Q: What is the target, and where does the binder sit?

A: It is a chemoreceptor zinc-binding domain-containing protein from Nitrospira, possibly just one domain. A 72-residue minibinder lies against its helices and an adjoining loop. All structures and binding outcomes here come from computation rather than measurement.

Q: The target sequence is: MSNIIEQIDKAIGAHGAWKVKLRQNIDGTLALVPAEVGVDNRCEFGKWLYSLAGTPAASDPYYKEILELHKAFHKVAATVVTKVQSGDKPGAEASIGLKGDYTAASSKLTAKMMEWKRTAPKAA

The starting binder is: QYSELAQKTARAQLPFFEDAAEDAKKEGASPESEVVKNYARILKDFLEHSPNNPELRARLKKEYEFFKKILQ

In silico complex, binder last:
Amino acid sequence: MSNIIEQIDKAIGAHGAWKVKLRQNIDGTLALVPAEVGVDNRCEFGKWLYSLAGTPAASDPYYKEILELHKAFHKVAATVVTKVQSGDKPGAEASIGLKGDYTAASSKLTAKMMEWKRTAPKAA
Amino acid sequence: QYSELAQKTARAQLPFFEDAAEDAKKEGASPESEVVKNYARILKDFLEHSPNNPELRARLKKEYEFFKKILQ
Repeated sequence: MSNIIEQIDKAIGAHGAWKVKLRQNIDGTLALVPAEVGVDNRCEFGKWLYSLAGTPAASDPYYKEILELHKAFHKVAATVVTKVQSGDKPGAEASIGLKGDYTAASSKLTAKMMEWKRTAPKAA
Repeated sequence: QYSELAQKTARAQLPFFEDAAEDAKKEGASPESEVVKNYARILKDFLEHSPNNPELRARLKKEYEFFKKILQ
């Protein structure tokens, strides 16, 4: 059973890789399905988050906030895929740019994950 | 082990932050940007958890100071 710190470091890496996948989708070199991208319970981090339901970890304000941010991350990632499918490549490009809503959601999730990581070692 | 995993994560993410810094130089960025605030926080955490790698620390510090400067 992996601890919170290990799961967060894996998740930062895995969710960081989503920008590359979305770039490939915009460029036409990777097919993505919005309904598959938009769910938060099929990726490994999501499965792990939901496995904590009913445990003391689920009462942690960080857990609750990260659960919501992770949902929001997947929803906005799916909007990028939807924009590509509808022919709105400039909108998809803007979304993954520095000022875009994908980037905002991604940065918010990762920053909060790191905050949770810092409190987990002290729970001992 | 904790420091090694954090260093691996930071090293893997560093090119992303270097590219983001270049984008900010070209496009400009607001001192009120939540993305810039979050990047500075992430880079600070990476820097604090990379104690045994001077080259990695130097690269992280460079990008951290860049984003931190935008916020000032």

What does mutating binder threonine 9 to glutamate do?

A: Thr9, in the first helix, rests against target Ile12. The variant is expected to be a much weaker binder and is dropped. Glu9 touches target Asp9 instead, and binder Tyr2 loses target Ile5. A longer, acidic side chain probably fits poorly beside an aspartate and a hydrophobic residue.

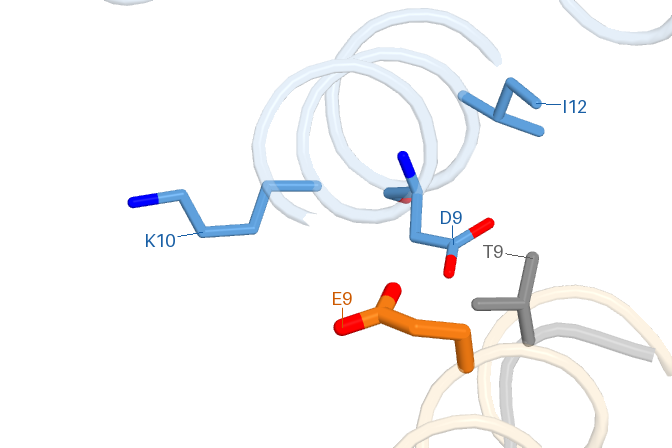
Threonine 9 to glutamate, with the old side chain gray, the new one orange, and target Asp9, Lys10 and Ile12 blue. Throughout, dashed lines are the polar contacts of just the one model drawn; the description keeps to bonds found in a majority of the models.

Q: And threonine 9 to alanine?

A: Starting again from Thr9 against target Ile12, predicted affinity increases, making this the running best. Ala9 keeps that contact, suggesting that a small nonpolar group suits the spot.

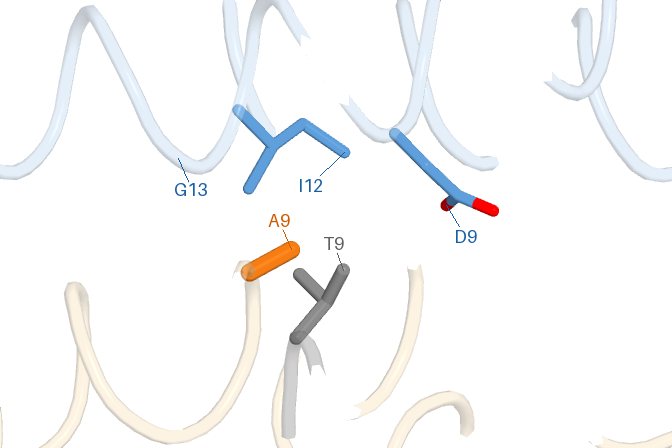
Threonine 9 to alanine, with target Asp9, Ile12 and Gly13.

Q: What about asparagine 38 to valine?

A: Asn38, in the second helix, hydrogen-bonds to target Ser107 and touches Ala111. The calculation strongly disfavors the mutation, so Asn38 stays. Val38 only touches Ser107, without the hydrogen bond, and binder Val35 loses target Thr103 and Ala104. New contacts with target Arg23 and Leu98 apparently cannot compensate.

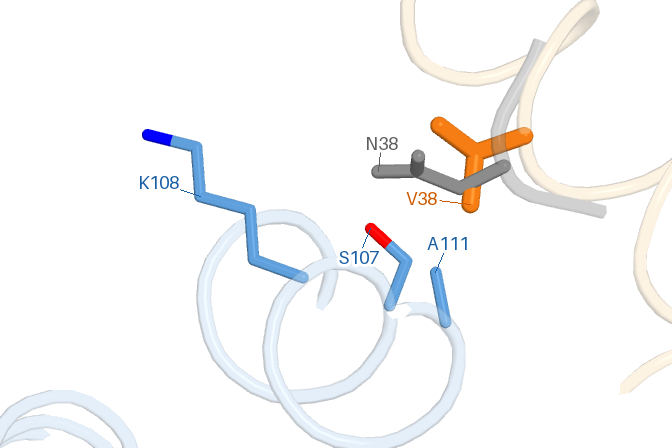
Asparagine 38 to valine, with target Ser107, Lys108 and Ala111.

Q: Asparagine 52 to arginine?

A: This loop residue has no consistent target contact. The mutation is predicted to be neutral and is not kept. Arg52 finds no partner either, which may explain the result, although binder Phe46 gains contact with target Ile12.

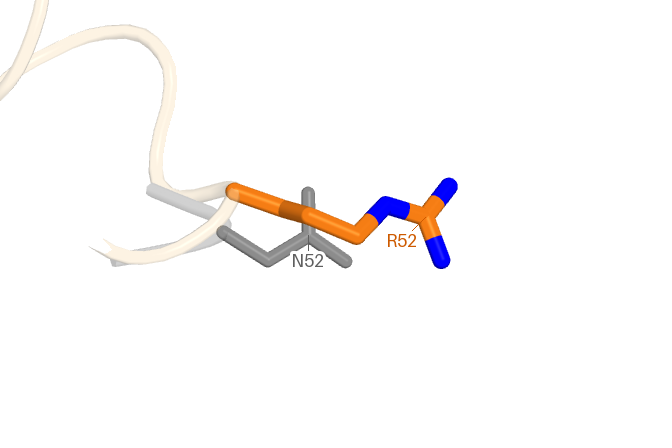
Asparagine 52 to arginine, with no target residue near enough to show.

Q: How does isoleucine 42 to tyrosine fare?

A: Ile42, in the second helix, nestles against target Thr110, Ala111 and Met114. Predicted affinity decreases sharply, so isoleucine remains. Tyr42 trades Ala111 for target Ile12, and binder Asp45 loses its salt bridge to target Arg118. The ring is probably too bulky here.

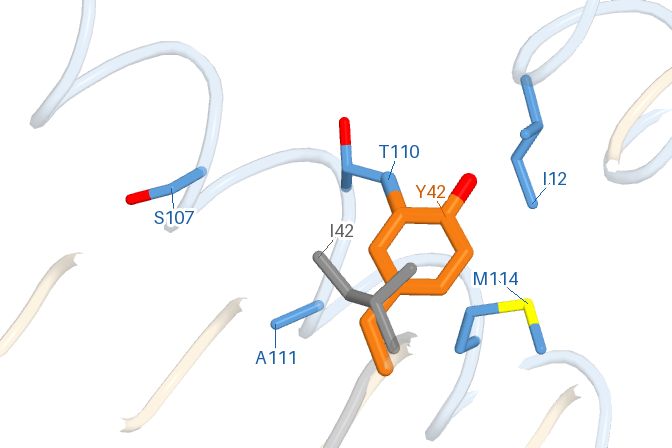
Isoleucine 42 to tyrosine, with target Ile12, Ser107, Thr110, Ala111 and Met114.

Q: Glutamate 27 to methionine?

A: Glu27, in the first helix, grazes target Leu98 and Lys99. Predicted affinity is about the same, and Glu27 stays. Met27 lies against Lys99, apparently to little advantage.

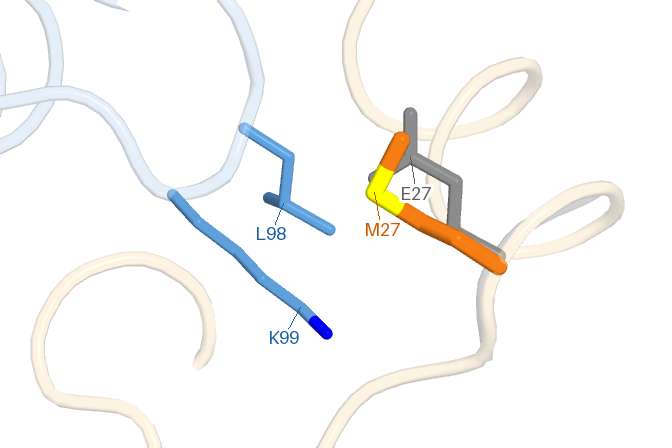
Glutamate 27 to methionine, with target Leu98 and Lys99.

Q: What about proline 51 to valine?

A: Pro51 sits in a loop with no lasting target contact. The mutation is predicted to be beneficial and joins the running best. Val51 has no regular partner either, so the contacts do not explain the gain.

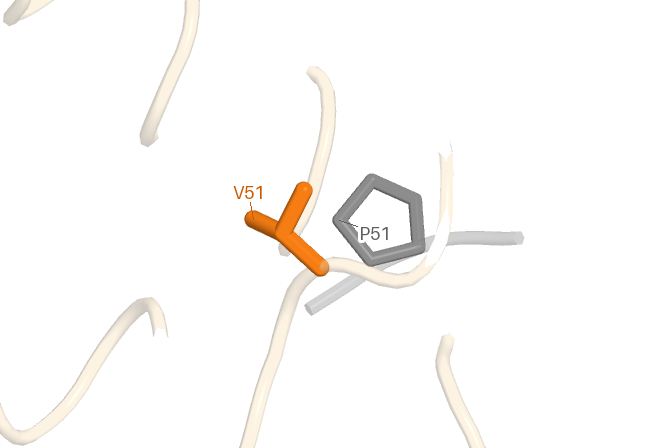
Proline 51 to valine, with no target residue near enough to show.

Q: And isoleucine 42 to leucine?

A: Ile42 touches target Thr110, Ala111 and Met114. The calculation has no clear preference, so the running best stands. Leu42 meets the same residues, and binder Val35 adds target Ser107. A similarly sized aliphatic group seems to serve equally well.

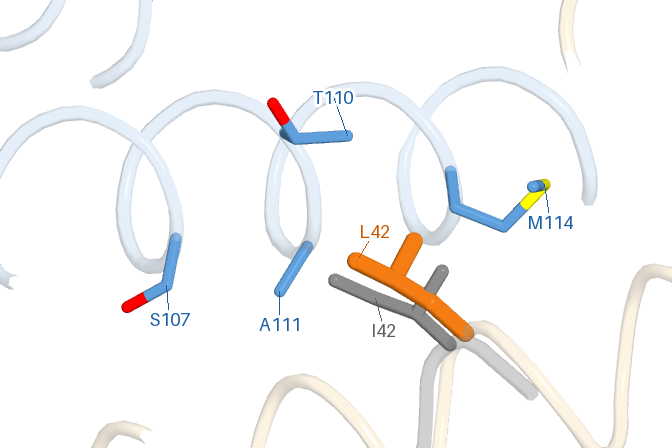
Isoleucine 42 to leucine, with target Ser107, Thr110, Ala111 and Met114.

Q: Aspartate 19 to glutamate?

A: Asp19, in the first helix, forms a salt bridge with target Lys19. The mutation is predicted to be neutral and is left out. Glu19 preserves the bridge. Binder Phe16 gains target Val20, perhaps offsetting the loss of binder Ala12's contact with target Gly13 and binder Asp23's hydrogen bond to target Leu98.

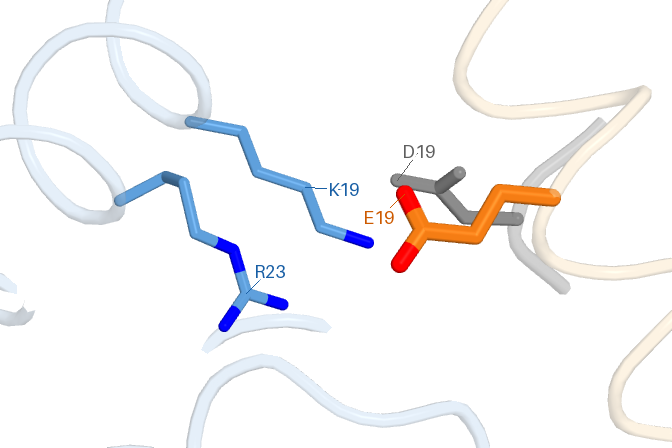
Aspartate 19 to glutamate, with target Lys19 and Arg23.

Q: What does isoleucine 42 to valine do?

A: Against Ile42, resting on target Thr110, Ala111 and Met114, the variant is expected to bind about equally well, and isoleucine stays. Val42 retains those contacts, so this patch seems to tolerate a smaller aliphatic group far better than a tyrosine ring.

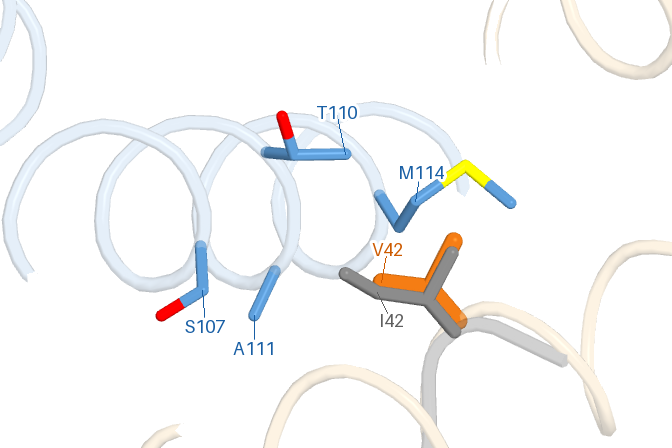
Isoleucine 42 to valine, with target Ser107, Thr110, Ala111 and Met114.

Q: Aspartate 19 to glutamine?

A: Asp19 pairs with target Lys19. Predicted affinity hardly changes, and the running best stands. Gln19 has no consistent contact, binder Phe16 again gains target Val20, and binder Asp23 loses its hydrogen bond. The salt bridge appears dispensable.

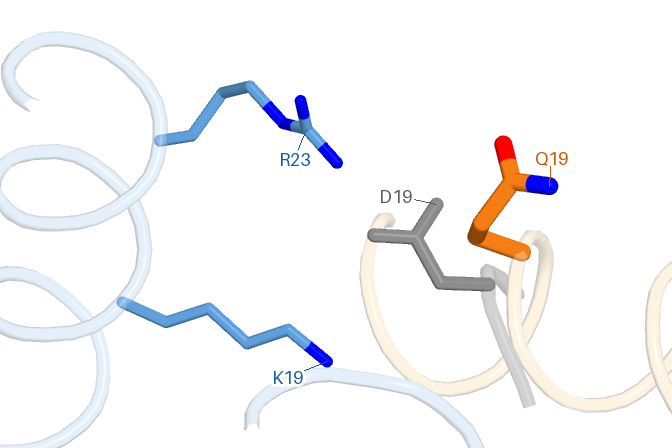
Aspartate 19 to glutamine, with target Lys19 and Arg23.

Q: How about alanine 6 to lysine?

A: Ala6, in the first helix, only brushes target Asp9 and Lys117. The variant is neither favored nor disfavored by the calculation and is set aside. Lys6 forms a salt bridge with Asp9 but approaches the positive Lys117, so attraction and repulsion may cancel.

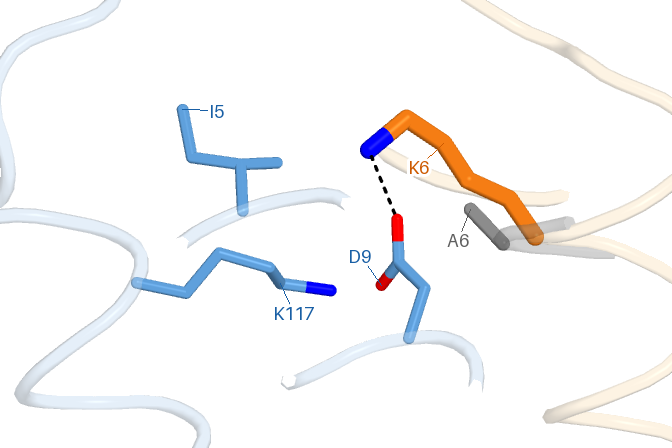
Alanine 6 to lysine, with target Ile5, Asp9 and Lys117.

Q: Alanine 29 to phenylalanine?

A: Ala29, in a loop, scarcely reaches target Leu98. The mutation is predicted to be strongly deleterious and is dropped. Phe29 presses against Leu98, but binder Asp19 loses its salt bridge, Asp23 its hydrogen bond, and His49 its contact with target Arg118. Accommodating the ring may shift the whole binder.

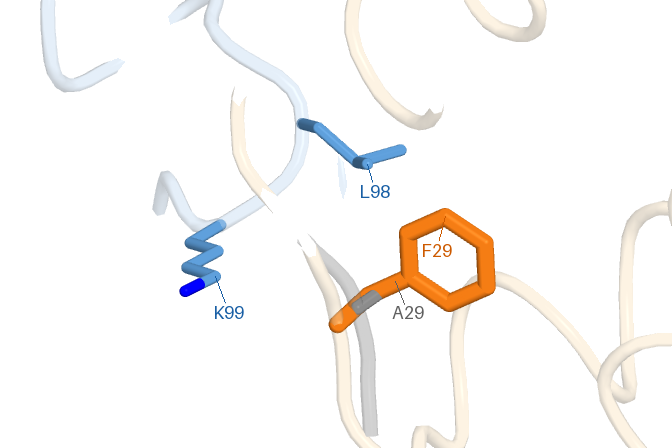
Alanine 29 to phenylalanine, with target Leu98 and Lys99.

Q: And aspartate 23 to glutamate?

A: Asp23, in the first helix, touches target Leu98 and hydrogen-bonds to its backbone. Predicted affinity holds level, so Asp23 remains. Glu23 keeps both interactions and adds target Gly97, while binder Asp19 loses its salt bridge. Either acid seems able to reach this loop.

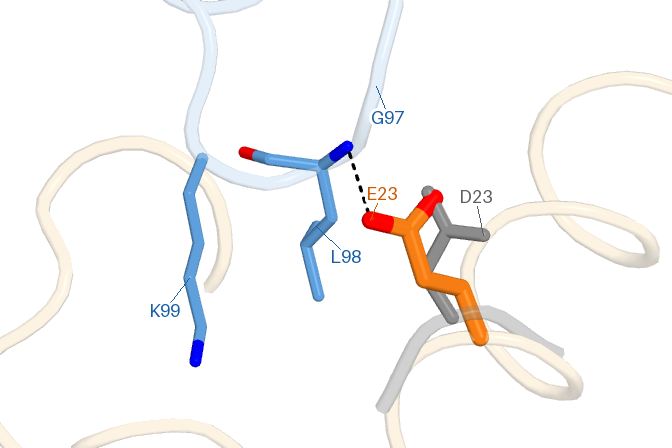
Aspartate 23 to glutamate, with target Gly97, Leu98 and Lys99.

Q: Phenylalanine 16 to valine?

A: Phe16, in the first helix, lies against target Gly16 and Lys19. The variant is expected to be a stronger binder and becomes the running best. Val16 only skims those residues, so added contact is not the explanation. Less bulk may let the helices settle together more easily.

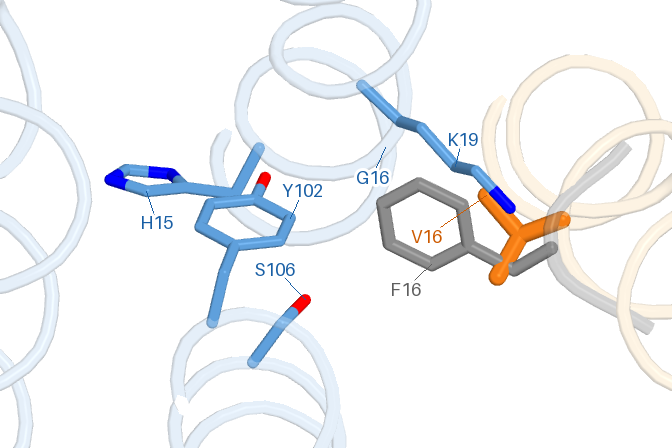
Phenylalanine 16 to valine, with target His15, Gly16, Lys19, Tyr102 and Ser106.

Q: What about glutamate 27 to lysine?

A: In the running best, Glu27 forms a salt bridge with target Lys99. The mutation is predicted to be neutral and is not kept. Lys27 hardly meets Lys99, while binder Val35 gains target Leu98 and binder Phe46 gains target Ile12. As with methionine, the result suggests that a negative charge here matters little.

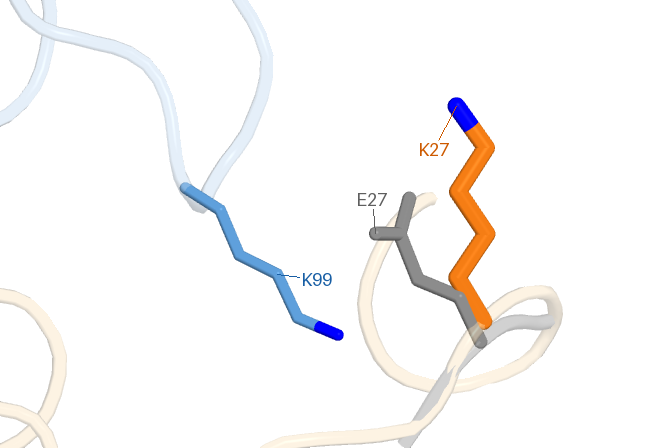
Glutamate 27 to lysine, with target Lys99.

Q: Which design is best overall?

A: The one combining threonine 9 to alanine, proline 51 to valine and phenylalanine 16 to valine. It is expected to be a much stronger binder than the start, and its interface is modelled with confidence.

Its sequence is: QYSELAQKAARAQLPVFEDAAEDAKKEGASPESEVVKNYARILKDFLEHSVNNPELRARLKKEYEFFKKILQ

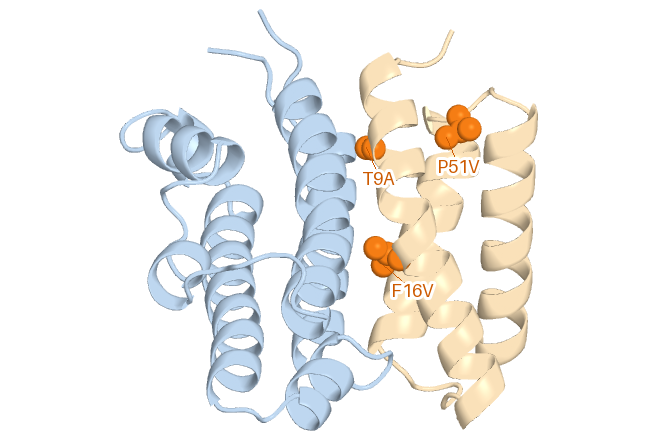
The final complex, with the target pale blue, the binder pale orange, and side chains that differ from the start as orange spheres.

Q: What does this target want from a binder?

A: On the binder's first helix, the predictions favor compact nonpolar residues: alanine at 9, against target Ile12, and valine at 16. On the second, they favor Asn38 hydrogen-bonding to target Ser107, and isoleucine, leucine or valine at 42 against target Thr110, Ala111 and Met114. Nearby, binder Phe46 touches Met114, and binder Arg41 and Asp45 pair with target Glu115 and Arg118, though no variant tests those positions.

Valine is favored over proline at binder position 51 for unclear reasons, and the charges at 19 and 27 appear optional. The predictions argue against glutamate at 9, valine at 38, and large rings at 29 or 42, even when these make new contacts.